Scientist: The target is the HTH-type transcriptional regulator McbR: MTSVPMPIPSRTQYVLEEIKRRILTGRLTPGQALVETELAAQFGVSKTPVREALKTLAGTGLVVMSQYKGVTVRMVDADMAREVYDVRLLLEPEALRRAVRRGASLDAARDALTRADEATDTAERSLTNREFHRALYLPCGNPLLSRMLDEVRDQAALVSAVAWAADPSWEREASEHREILRLALAGDAGGAARALHAHIASFVLRAFPGAELGAEEGLGGLGIREAQEILEATDTPEATAAPAAQKEDGQA

The starting design is an 88-residue helical minibinder: DLEARIEYFRQFREAFQDQLRAFRRQYNELAASDDPDAPEELRELVEEFREVERAYHATKRILLRGFRRHAEENGNDEYARKLERIES

This is the structural model for those sequences.
Amino acid sequence: MTSVPMPIPSRTQYVLEEIKRRILTGRLTPGQALVETELAAQFGVSKTPVREALKTLAGTGLVVMSQYKGVTVRMVDADMAREVYDVRLLLEPEALRRAVRRGASLDAARDALTRADEATDTAERSLTNREFHRALYLPCGNPLLSRMLDEVRDQAALVSAVAWAADPSWEREASEHREILRLALAGDAGGAARALHAHIASFVLRAFPGAELGAEEGLGGLGIREAQEILEATDTPEATAAPAAQKEDGQA
Amino acid sequence: DLEARIEYFRQFREAFQDQLRAFRRQYNELAASDDPDAPEELRELVEEFREVERAYHATKRILLRGFRRHAEENGNDEYARKLERIES
């Protein structure tokens, strides 16, 4: 990709890619509002290309559109992480196995890993990780399989971006990526697939341990305590989002 | 970098505070409304906010756990103590 000139994107495509980049690199955080008029001003465009870009981001699962709350960056929880990574675990190692058995070129994966090794900030590392995984599965020989993995690619990147914001694990990731690629380049399709499976599985278990312990740390447990604080603080009809709970003095 | 991670968490909390303020405004407007549809709209608004709040706390737990793990793996006791104050 870096060695091939790209066409100049349309206004909608430019806005889409920039907002996606901000989400996936952590410059826009989960729950953050995406206001059409503010974005249009920032990008120097009308609201129409912004609205179109936001609709596309909602369709790929990166933002949430609500009539009452507008558009916000999607929040990540253990259920989302498990669902997305379950699909990755079922499909991505098999796609790599097929790419290796076909003798497909993995030059794009090698290039992405080189850029990751040269990366100097978290944003570039996040984006090159996303590129590396795609470069492993794209040459699998089944375009439908590739498209199915592409369907969860952005959501997987969002899940990973949240985990890395709290606990960057790039050196562990780079070590695991090198081993996967070494096995793949050696023609060891089974070994490469098993290494990729272990890589993906260990990441999700480490970053989202609640997925394995969900019954004890389910959303209800924490939500219940916060809801109780909200309800106890409100003078108006009872609602989970009572204004008093928005005070953050004790959290700093 | 440590400061970048703290700033990310602050932005994450501020985003929720913005949503809570918007919810409060909309709640008060609907609660005061004579519109015959207002009771149903209020119920929908509360349900939507409960989902937002649930997701916020789930994400918050993931972030704080990750910050603590990172601090422990790198032996940064001052950072770990800062995180404990943030969690409280």
């Amino acid at each position: 990709m870096t060695s091939v000139p790209m066409p100049i994107p349309s206004r909608t495509q430019y806005v889409l890619e920039e907002i996606k980049r901000r989400i996936l690199t952590g410059r826009l955080t989960p729950g953050q509002a995406l206001v059409e008029t503010e974005l249009a001003a920032q990008f120097g465009v009308s609201k129409t290309p912004v609205r179109e870009a936001l609709k596309t981001l909602a369709g790929t699962g990166l933002v949430v559109m609500s009539q009452y709350k507008g558009v916000t960056v999607r929040m990540v929880d253990a259920d989302m992480a498990r669902e997305v990574y379950d699909v990755r675990l079922l499909l991505e190692p098999e796609a790599l196995r097929r790419a290796v058995r076909r003798g497909a070129s993995l030059d794009a994966a090698r290039d992405a890993l080189t850029r990751a090794d040269e990366a100097t900030d978290t944003a570039e590392r996040s984006l090159t990780n996303r590129e590396f995984h795609r470069a492993l599965y794209l040459p699998c020989g089944n375009p439908l399989l590739s498209r199915m993995l592409d369907e969860v690619r952005d959501q997987a990147a969002l899940v990973s971006a949240v985990a890395w914001a709290a606990d960057p694990s790039w050196e562990r990731e780079a070590s695991e990526h090198r081993e996967i690629l070494r096995l793949a380049l050696a023609g060891d399709a089974g070994g490469a697939a098993r290494a990729l499976h272990a890589h993906i599985a260990s990441f999700v278990l480490r970053a989202f341990p609640g997925a394995e312990l969900g019954a004890e740390e389910g959303l209800g447990g924490l939500g219940i305590r916060e809801a109780q604080e909200i309800l106890e603080a409100t003078d108006t009809p009872e609602a989970t989002a009572a204004p008093a709970a928005q005070k953050e003095d004790g959290q700093a | 970098d440590l400061e970048a991670r703290i700033e990310y968490f602050r932005q994450f909390r501020e985003a929720f505070q913005d949503q809570l303020r918007a919810f409060r405004r909309q709640y008060n407007e609907l609660a005061a409304s004579d519109d015959p549809d207002a009771p149903e709209e209020l119920r929908e608004l509360v349900e939507e906010f409960r989902e937002v709040e649930r997701a916020y706390h789930a994400t918050k737990r993931i972030l704080l756990r990750g910050f603590r793990r990172h601090a422990e793996e790198n032996g940064n006791d001052e950072y770990a103590r800062k995180l404990e104050r943030i969690e409280s």

How does it sit?

Colleague: Its first two helices make the contacts. Helix 1 lies along the target's loop from Thr29 to Gln32. Helix 2 runs from target Tyr68, past Met75 to Asp77, to the stretch from Val162 to Pro168. All the structures and binding effects here come from computation, not measurement.

Scientist: The first step combines Arg5His, Tyr8His, Arg13His and Ile86Gln. Binder Arg5 rests on target Ala165, Ala166 and Pro168, and binder Tyr8 on target Gly26, Thr29, Pro30 and Ala165. The other two have no stable contact. What happens?

Colleague: It ranks far worse than the start, with no reliable placement on the target. Shortening Arg5 and Tyr8 may uncover a largely nonpolar patch, but no single swap can be blamed.

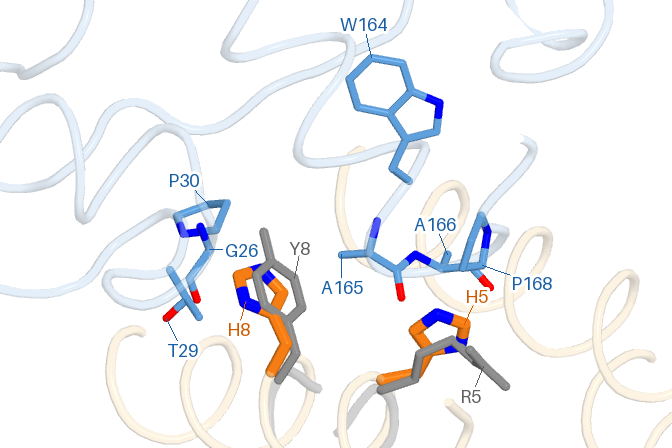
Tyr8His and Arg5His near target Thr29, Pro30, Ala165 and Pro168, with old side chains gray, new ones orange and target residues blue. Only one of the repeated predictions is pictured each time, with dashes for its possible hydrogen bonds; some don't hold up in repeat predictions, and the text doesn't count them.

Scientist: What about Phe49Tyr, in helix 2? The phenylalanine only grazes target Lys69.

Colleague: The swap is predicted to be tolerated, without a gain, so the start remains the running best. The tyrosine finds no lasting partner, and the binder moves, its Thr59 leaving target Pro30. The added hydroxyl apparently has little to do.

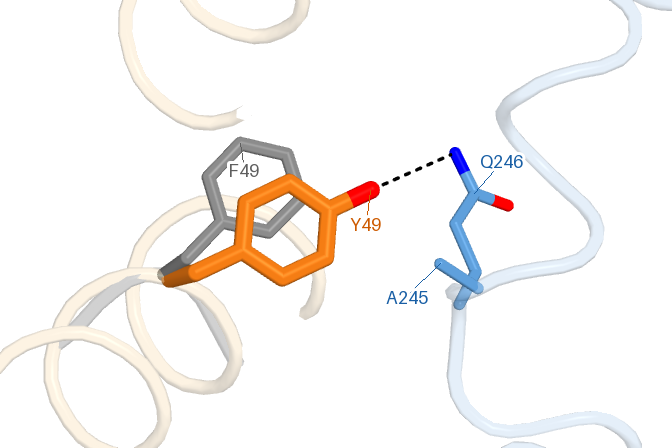
Phe49Tyr with target Ala245 and Gln246.

Scientist: And Leu63Asn? That leucine lies against target Val162 and Ala166.

Colleague: Predicted binding is much weaker, and no convincing complex forms. The target offers nonpolar side chains here, so an amide would probably give up water without finding hydrogen-bond partners in return.

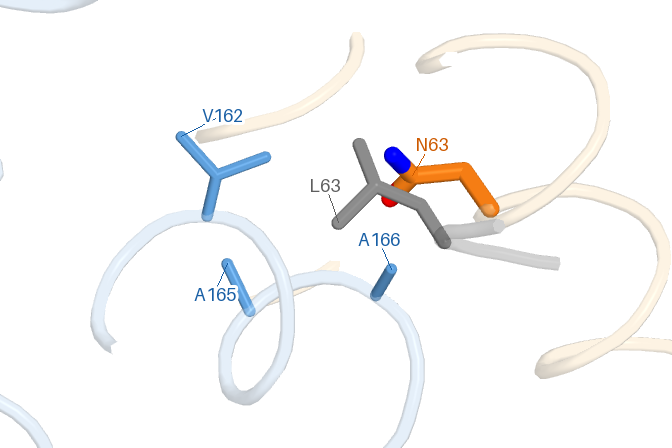
Leu63Asn with target Val162, Ala165 and Ala166.

Scientist: Next come Tyr8Asn, Glu53Arg, Phe67Leu and Arg85Trp. Tyr8 covers the target's Pro30 and Ala165 patch, Phe67 meets target Ala166, Glu53 brushes target Ala227, and Arg85 has no regular partner.

Colleague: Together they are predicted to be very damaging, leaving the binder's position uncertain. Losing two aromatic rings from the interface is a plausible cause, though the other swaps may contribute.

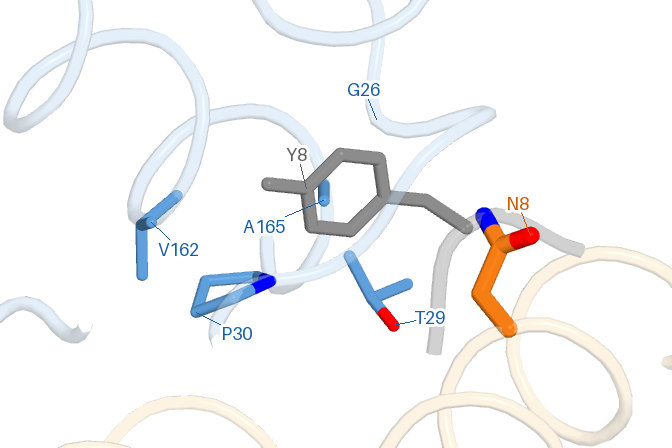
Tyr8Asn with target Gly26, Thr29, Pro30 and Ala165.

Scientist: What does Arg13Glu do alone? Arg13 has no consistent contact with the target.

Colleague: It ranks about level and is not kept. The glutamate is equally unengaged, though the binder resettles and its Phe67 gains a backbone-to-backbone hydrogen bond with target Ala166. Charge at this position seems to matter little.

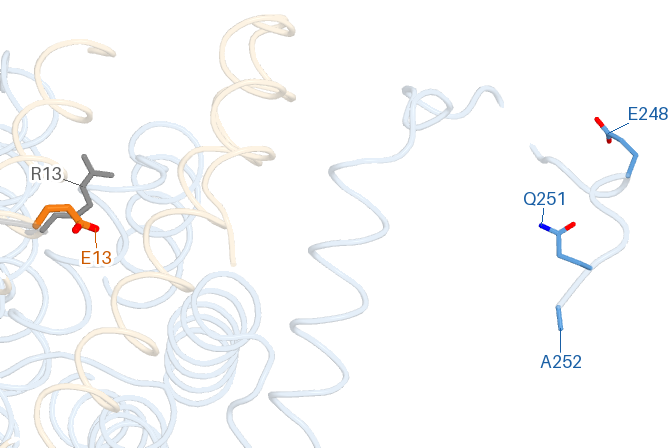
Arg13Glu with target Glu248, Gln251 and Ala252.

Scientist: Now Arg24Met, His57Lys, Gly66Asn and His70Lys. His70 hydrogen-bonds to target Asp167 and leans on Pro168. Gly66 skims target Ala166 and Asp167, His57 skims target Gly223, and Arg24 holds nothing.

Colleague: This set ranks far worse, with no dependable binding arrangement. Lysine could in principle pair with the aspartate, but may not replace the histidine's ring, and asparagine could crowd position 66. The effects can't be separated.

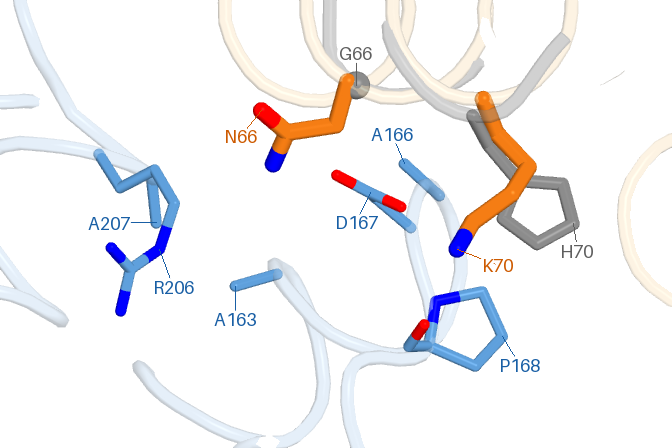
His70Lys and Gly66Asn with target Ala166, Asp167 and Pro168.

Scientist: How about Arg5Ile, where the arginine spans target Ala165, Ala166 and Pro168?

Colleague: Predicted binding is essentially unchanged, so Arg5 stays. Isoleucine reaches only target Ala166, which binder Phe9 now meets too. Binder Phe67 loses that contact, and binder His70 loses its hydrogen bond to target Asp167. The arginine's charge therefore looks dispensable.

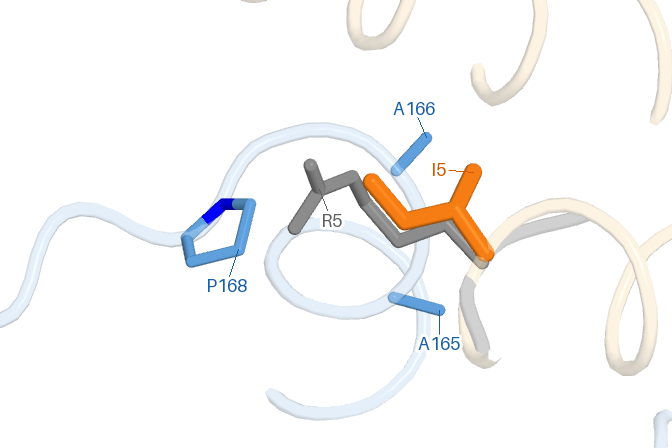
Arg5Ile with target Ala165, Ala166 and Pro168.

Scientist: Take Arg13Met, Ala15Ser, Glu53His and Arg61Met. Ala15 sits against target Gly31 and Gln32, Glu53 just reaches target Ala227, and neither arginine has a firm contact.

Colleague: The combination is predicted to diminish binding. Ser15 keeps only target Gln32. As the binder adjusts, its His53 meets target Ile230, its Met61 target Leu219 and Leu222, and its Phe12 target Met75. These added contacts don't explain the decline.

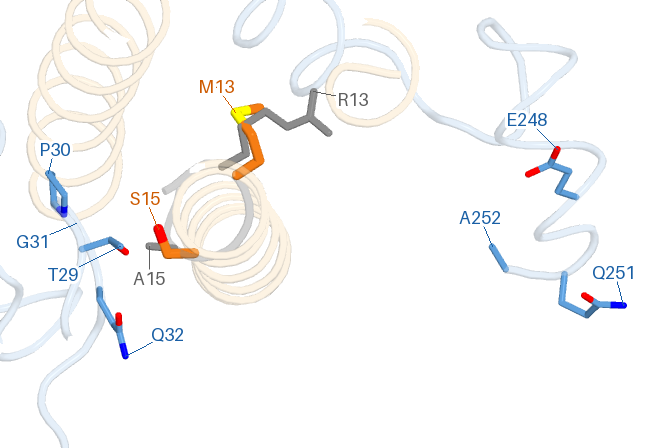
Ala15Ser and Arg13Met with target Gly31, Gln32, Glu248 and Gln251.

Scientist: And Leu20Glu? The leucine touches Ala241, near the target's C-terminus.

Colleague: That is predicted to be neutral and isn't carried forward. The glutamate makes no persistent contact, which suggests that touching target Ala241 is worth little.

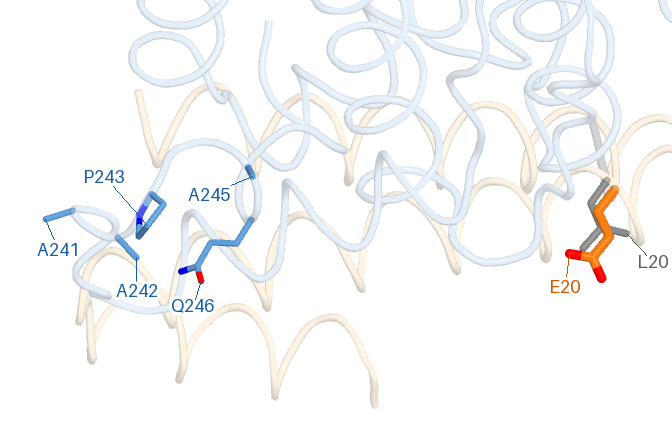
Leu20Glu with target Ala241, Pro243 and Gln246.

Scientist: Then Leu45Lys, at a leucine that rests against target Tyr68?

Colleague: It is predicted to weaken binding. Lysine still lies against the ring, but binder Gln26 loses its packing there, and the hydrogen bonds from binder Glu44 to target Tyr68 and binder Glu48 to target Ser66 disappear. A compact nonpolar side chain probably holds the tyrosine where its neighbors can engage it.

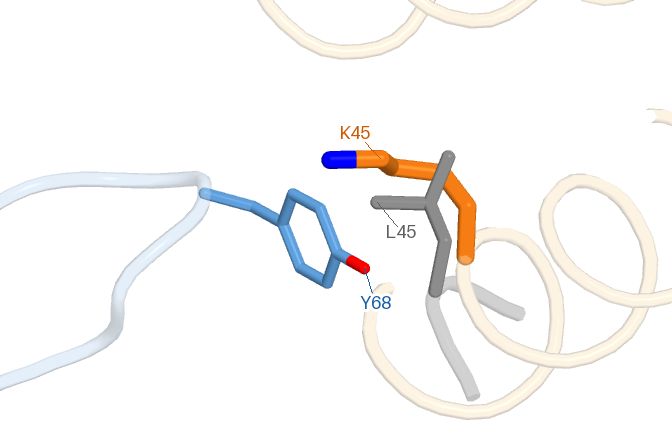
Leu45Lys with target Tyr68.

Scientist: The next step has Glu41Met, Glu48Leu, Gly66Val and Ser88His. Glu48 hydrogen-bonds to target Ser66 and contacts Tyr68, which Glu41 grazes. Gly66 is beside target Ala166 and Asp167, and Ser88 is free.

Colleague: Predicted binding is far weaker, and the binder finds no clear seat. Leucine can't make Glu48's hydrogen bond, and valine adds bulk at position 66. Either could be responsible.

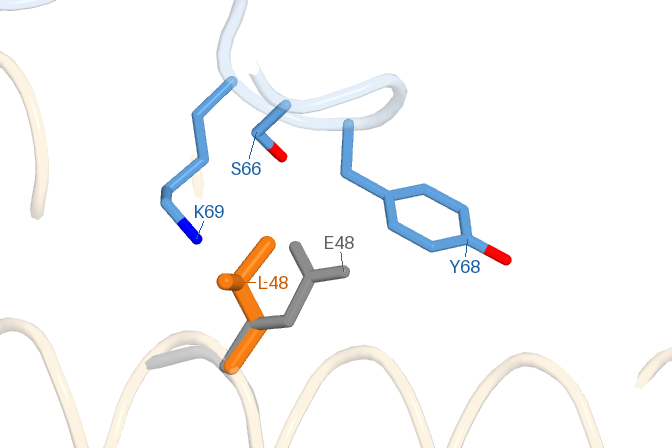
Glu48Leu with target Ser66, Tyr68 and Lys69.

Scientist: What of Leu20Ala, Glu44Tyr, Arg65Trp and Phe67Met? On the target, Leu20 touches Ala241, Glu44 hydrogen-bonds to Tyr68, Arg65 meets Pro209, and Phe67 meets Ala166.

Colleague: They rank worse. Trp65 lies against target Arg206 and Pro209, and Met67 keeps target Ala166, but Ala20 loses contact and Tyr44 hardly reaches target Tyr68. The missing hydrogen bond may be the cost, although it isn't isolated.

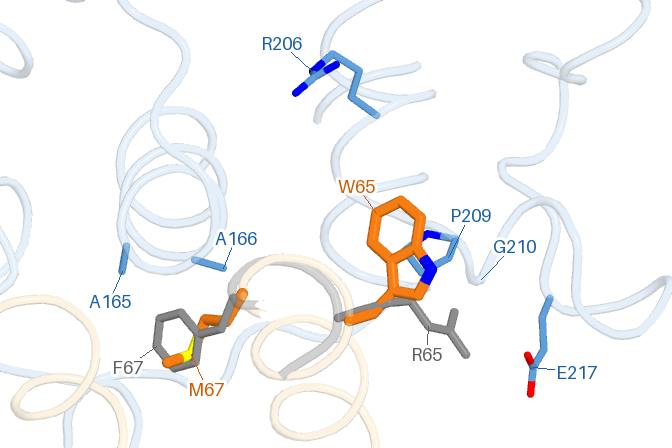
Arg65Trp and Phe67Met with target Ala166, Arg206 and Pro209.

Scientist: Now Arg5Gln, Tyr8Arg, Thr59Val and Phe67Arg. Thr59 touches target Pro30 and hydrogen-bonds to the backbone of target Val76. The other three gather around target Ala165 and Ala166.

Colleague: The set is predicted to diminish binding sharply, and no trustworthy complex emerges. Valine lacks threonine's hydroxyl, and two arginines replace rings facing nonpolar surface. Both are plausible penalties.

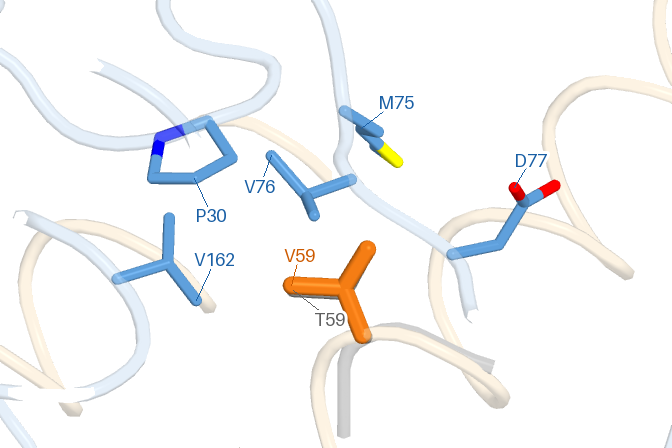
Thr59Val with target Pro30, Met75, Val76 and Asp77.

Scientist: What about Ala15Asn, at the alanine beside target Gly31 and Gln32?

Colleague: It is predicted to strengthen binding and becomes the running best. Asparagine keeps those contacts and adds hydrogen bonds to target Thr29 and to the backbone of Thr29 and Pro30. Loops leave backbone groups exposed, and the amide seems to have the reach to use them, which the shorter serine lacked in its combination.

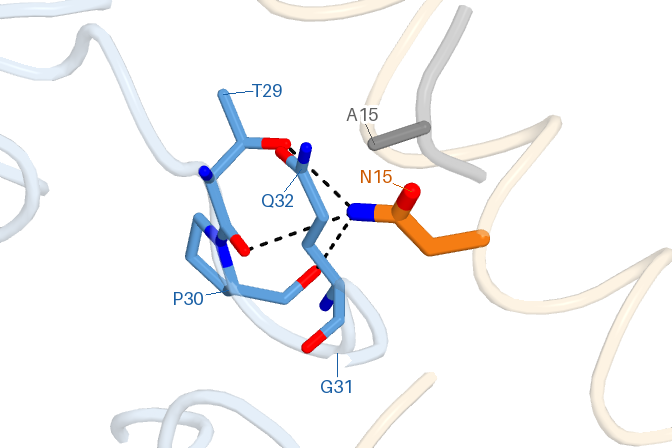
Ala15Asn with target Thr29, Pro30, Gly31 and Gln32.

Scientist: On that design, consider Phe9Trp, Arg13Lys, Gly66Thr and Leu83Ala. Only Gly66 touches the target, lightly, at Ala166 and Asp167.

Colleague: This ranks far below the running best, and the binder sits in a different way. Thr66 hydrogen-bonds to the backbone of target Ala166 and contacts Asp167, but making room for it may displace the helix. The other swaps could also disturb the binder's own fold.

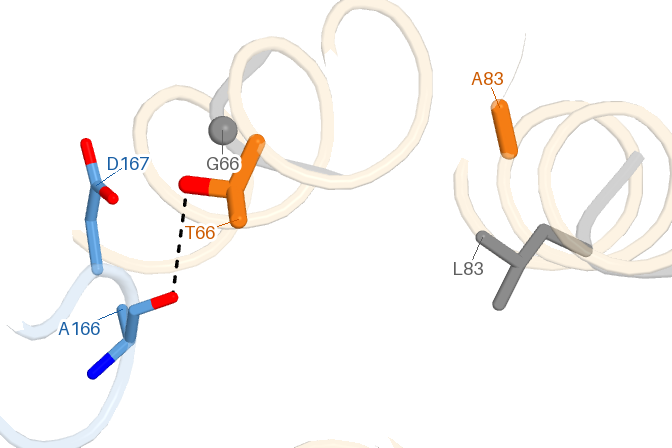
Gly66Thr and Leu83Ala with target Ala166 and Asp167.

Scientist: And Gly66Ile by itself, next to the same target residues?

Colleague: It is predicted to be severely damaging, with no credible docking. Glycine probably lets helix 2 approach the target closely here. That fits the asparagine, valine and threonine variants too, although only isoleucine is tested alone.

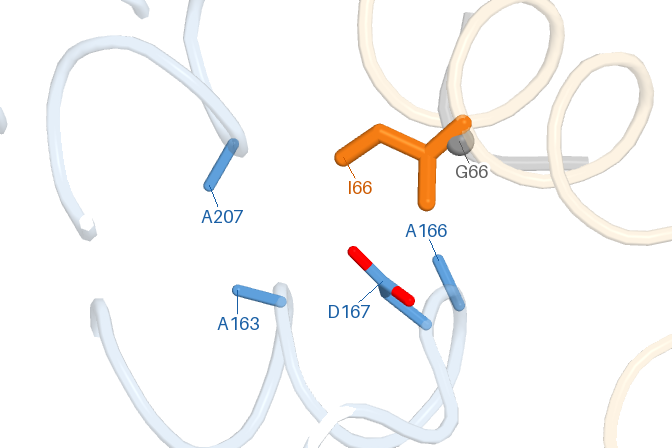
Gly66Ile with target Ala163, Ala166, Asp167 and Ala207.

Scientist: Next are Gln19Ile, Phe23Leu, Ala55Gln and Ala58Ser. Gln19 hydrogen-bonds to the backbone of target Gly31, and Phe23 has no stable contact in the running best. Ala55 touches target Met75, and Ala58 target Asp77.

Colleague: The group is predicted to boost binding and becomes the running best. Ile19 fits against target Gly31, Lys69 and Thr72, and Leu23 against target Tyr68 and Lys69. Gln55 and Ser58 keep the alanines' partners. Binder Glu48 gains contact with target Lys69, while binder Gln26 loses its hydrogen bond to target Tyr68's backbone and binder Tyr56 leaves target Met75. Better nonpolar packing around target Lys69 may outweigh the lost hydrogen bonds, but no swap earns individual credit.

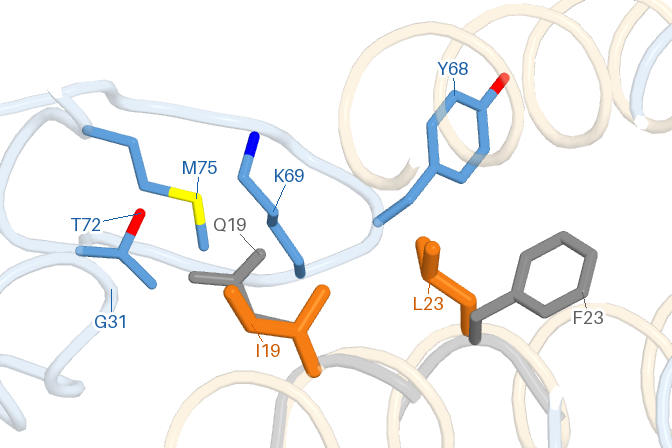
Gln19Ile and Phe23Leu with target Gly31, Tyr68, Lys69 and Thr72.

Scientist: And Glu41Arg? Glu41 now has a backbone hydrogen bond to target Tyr68.

Colleague: It ranks about the same, so glutamate stays. Arginine keeps the bond and also lies against the ring. A bond made through the backbone plausibly cares little about side-chain charge.

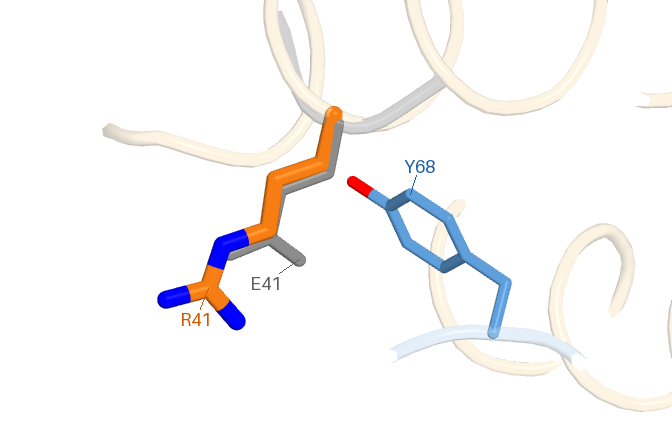
Glu41Arg with target Tyr68.

Scientist: Which design is best overall?

Colleague: The one carrying Ala15Asn, Gln19Ile, Phe23Leu, Ala55Gln and Ala58Ser. It ranks far better than the start, and its interface is predicted with confidence: DLEARIEYFRQFRENFQDILRALRRQYNELAASDDPDAPEELRELVEEFREVERQYHSTKRILLRGFRRHAEENGNDEYARKLERIES

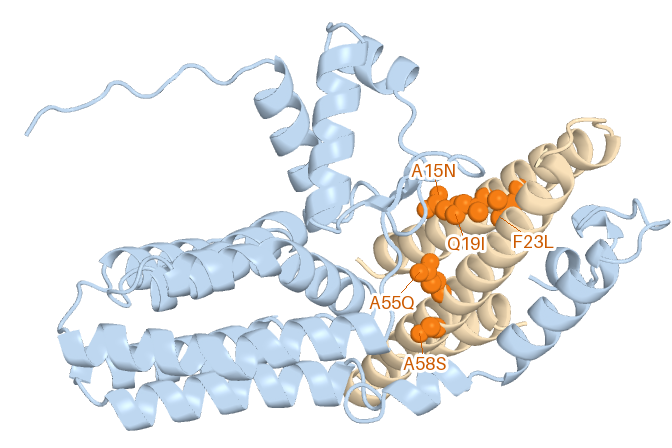
The final complex, with the target pale blue, the binder pale orange and side chains that differ from the start as orange spheres.

Scientist: So what does this target want from a binder?

Colleague: Single swaps give the clearest evidence. The predictions favor an amide at binder position 15 for the target's Thr29 loop, nonpolar Leu45 against target Tyr68, nonpolar Leu63 against target Val162 and Ala166, and glycine at 66.

Grouped swaps give less certain support to aliphatic side chains at binder positions 19 and 23 around target Lys69, and to keeping the binder's Tyr8 and Phe67 rings. They also favor retaining hydrogen bonds from binder Glu44, Glu48, Thr59 and His70 to target Tyr68, Ser66, the Val76 backbone and Asp167, respectively. Binder positions 5, 13, 20, 41 and 49 each accept a swap with little predicted effect.

The predictions argue against bulk at 66, charge at 45 and a polar side chain at 63, and against assuming that extra contacts make up for disturbing those anchors.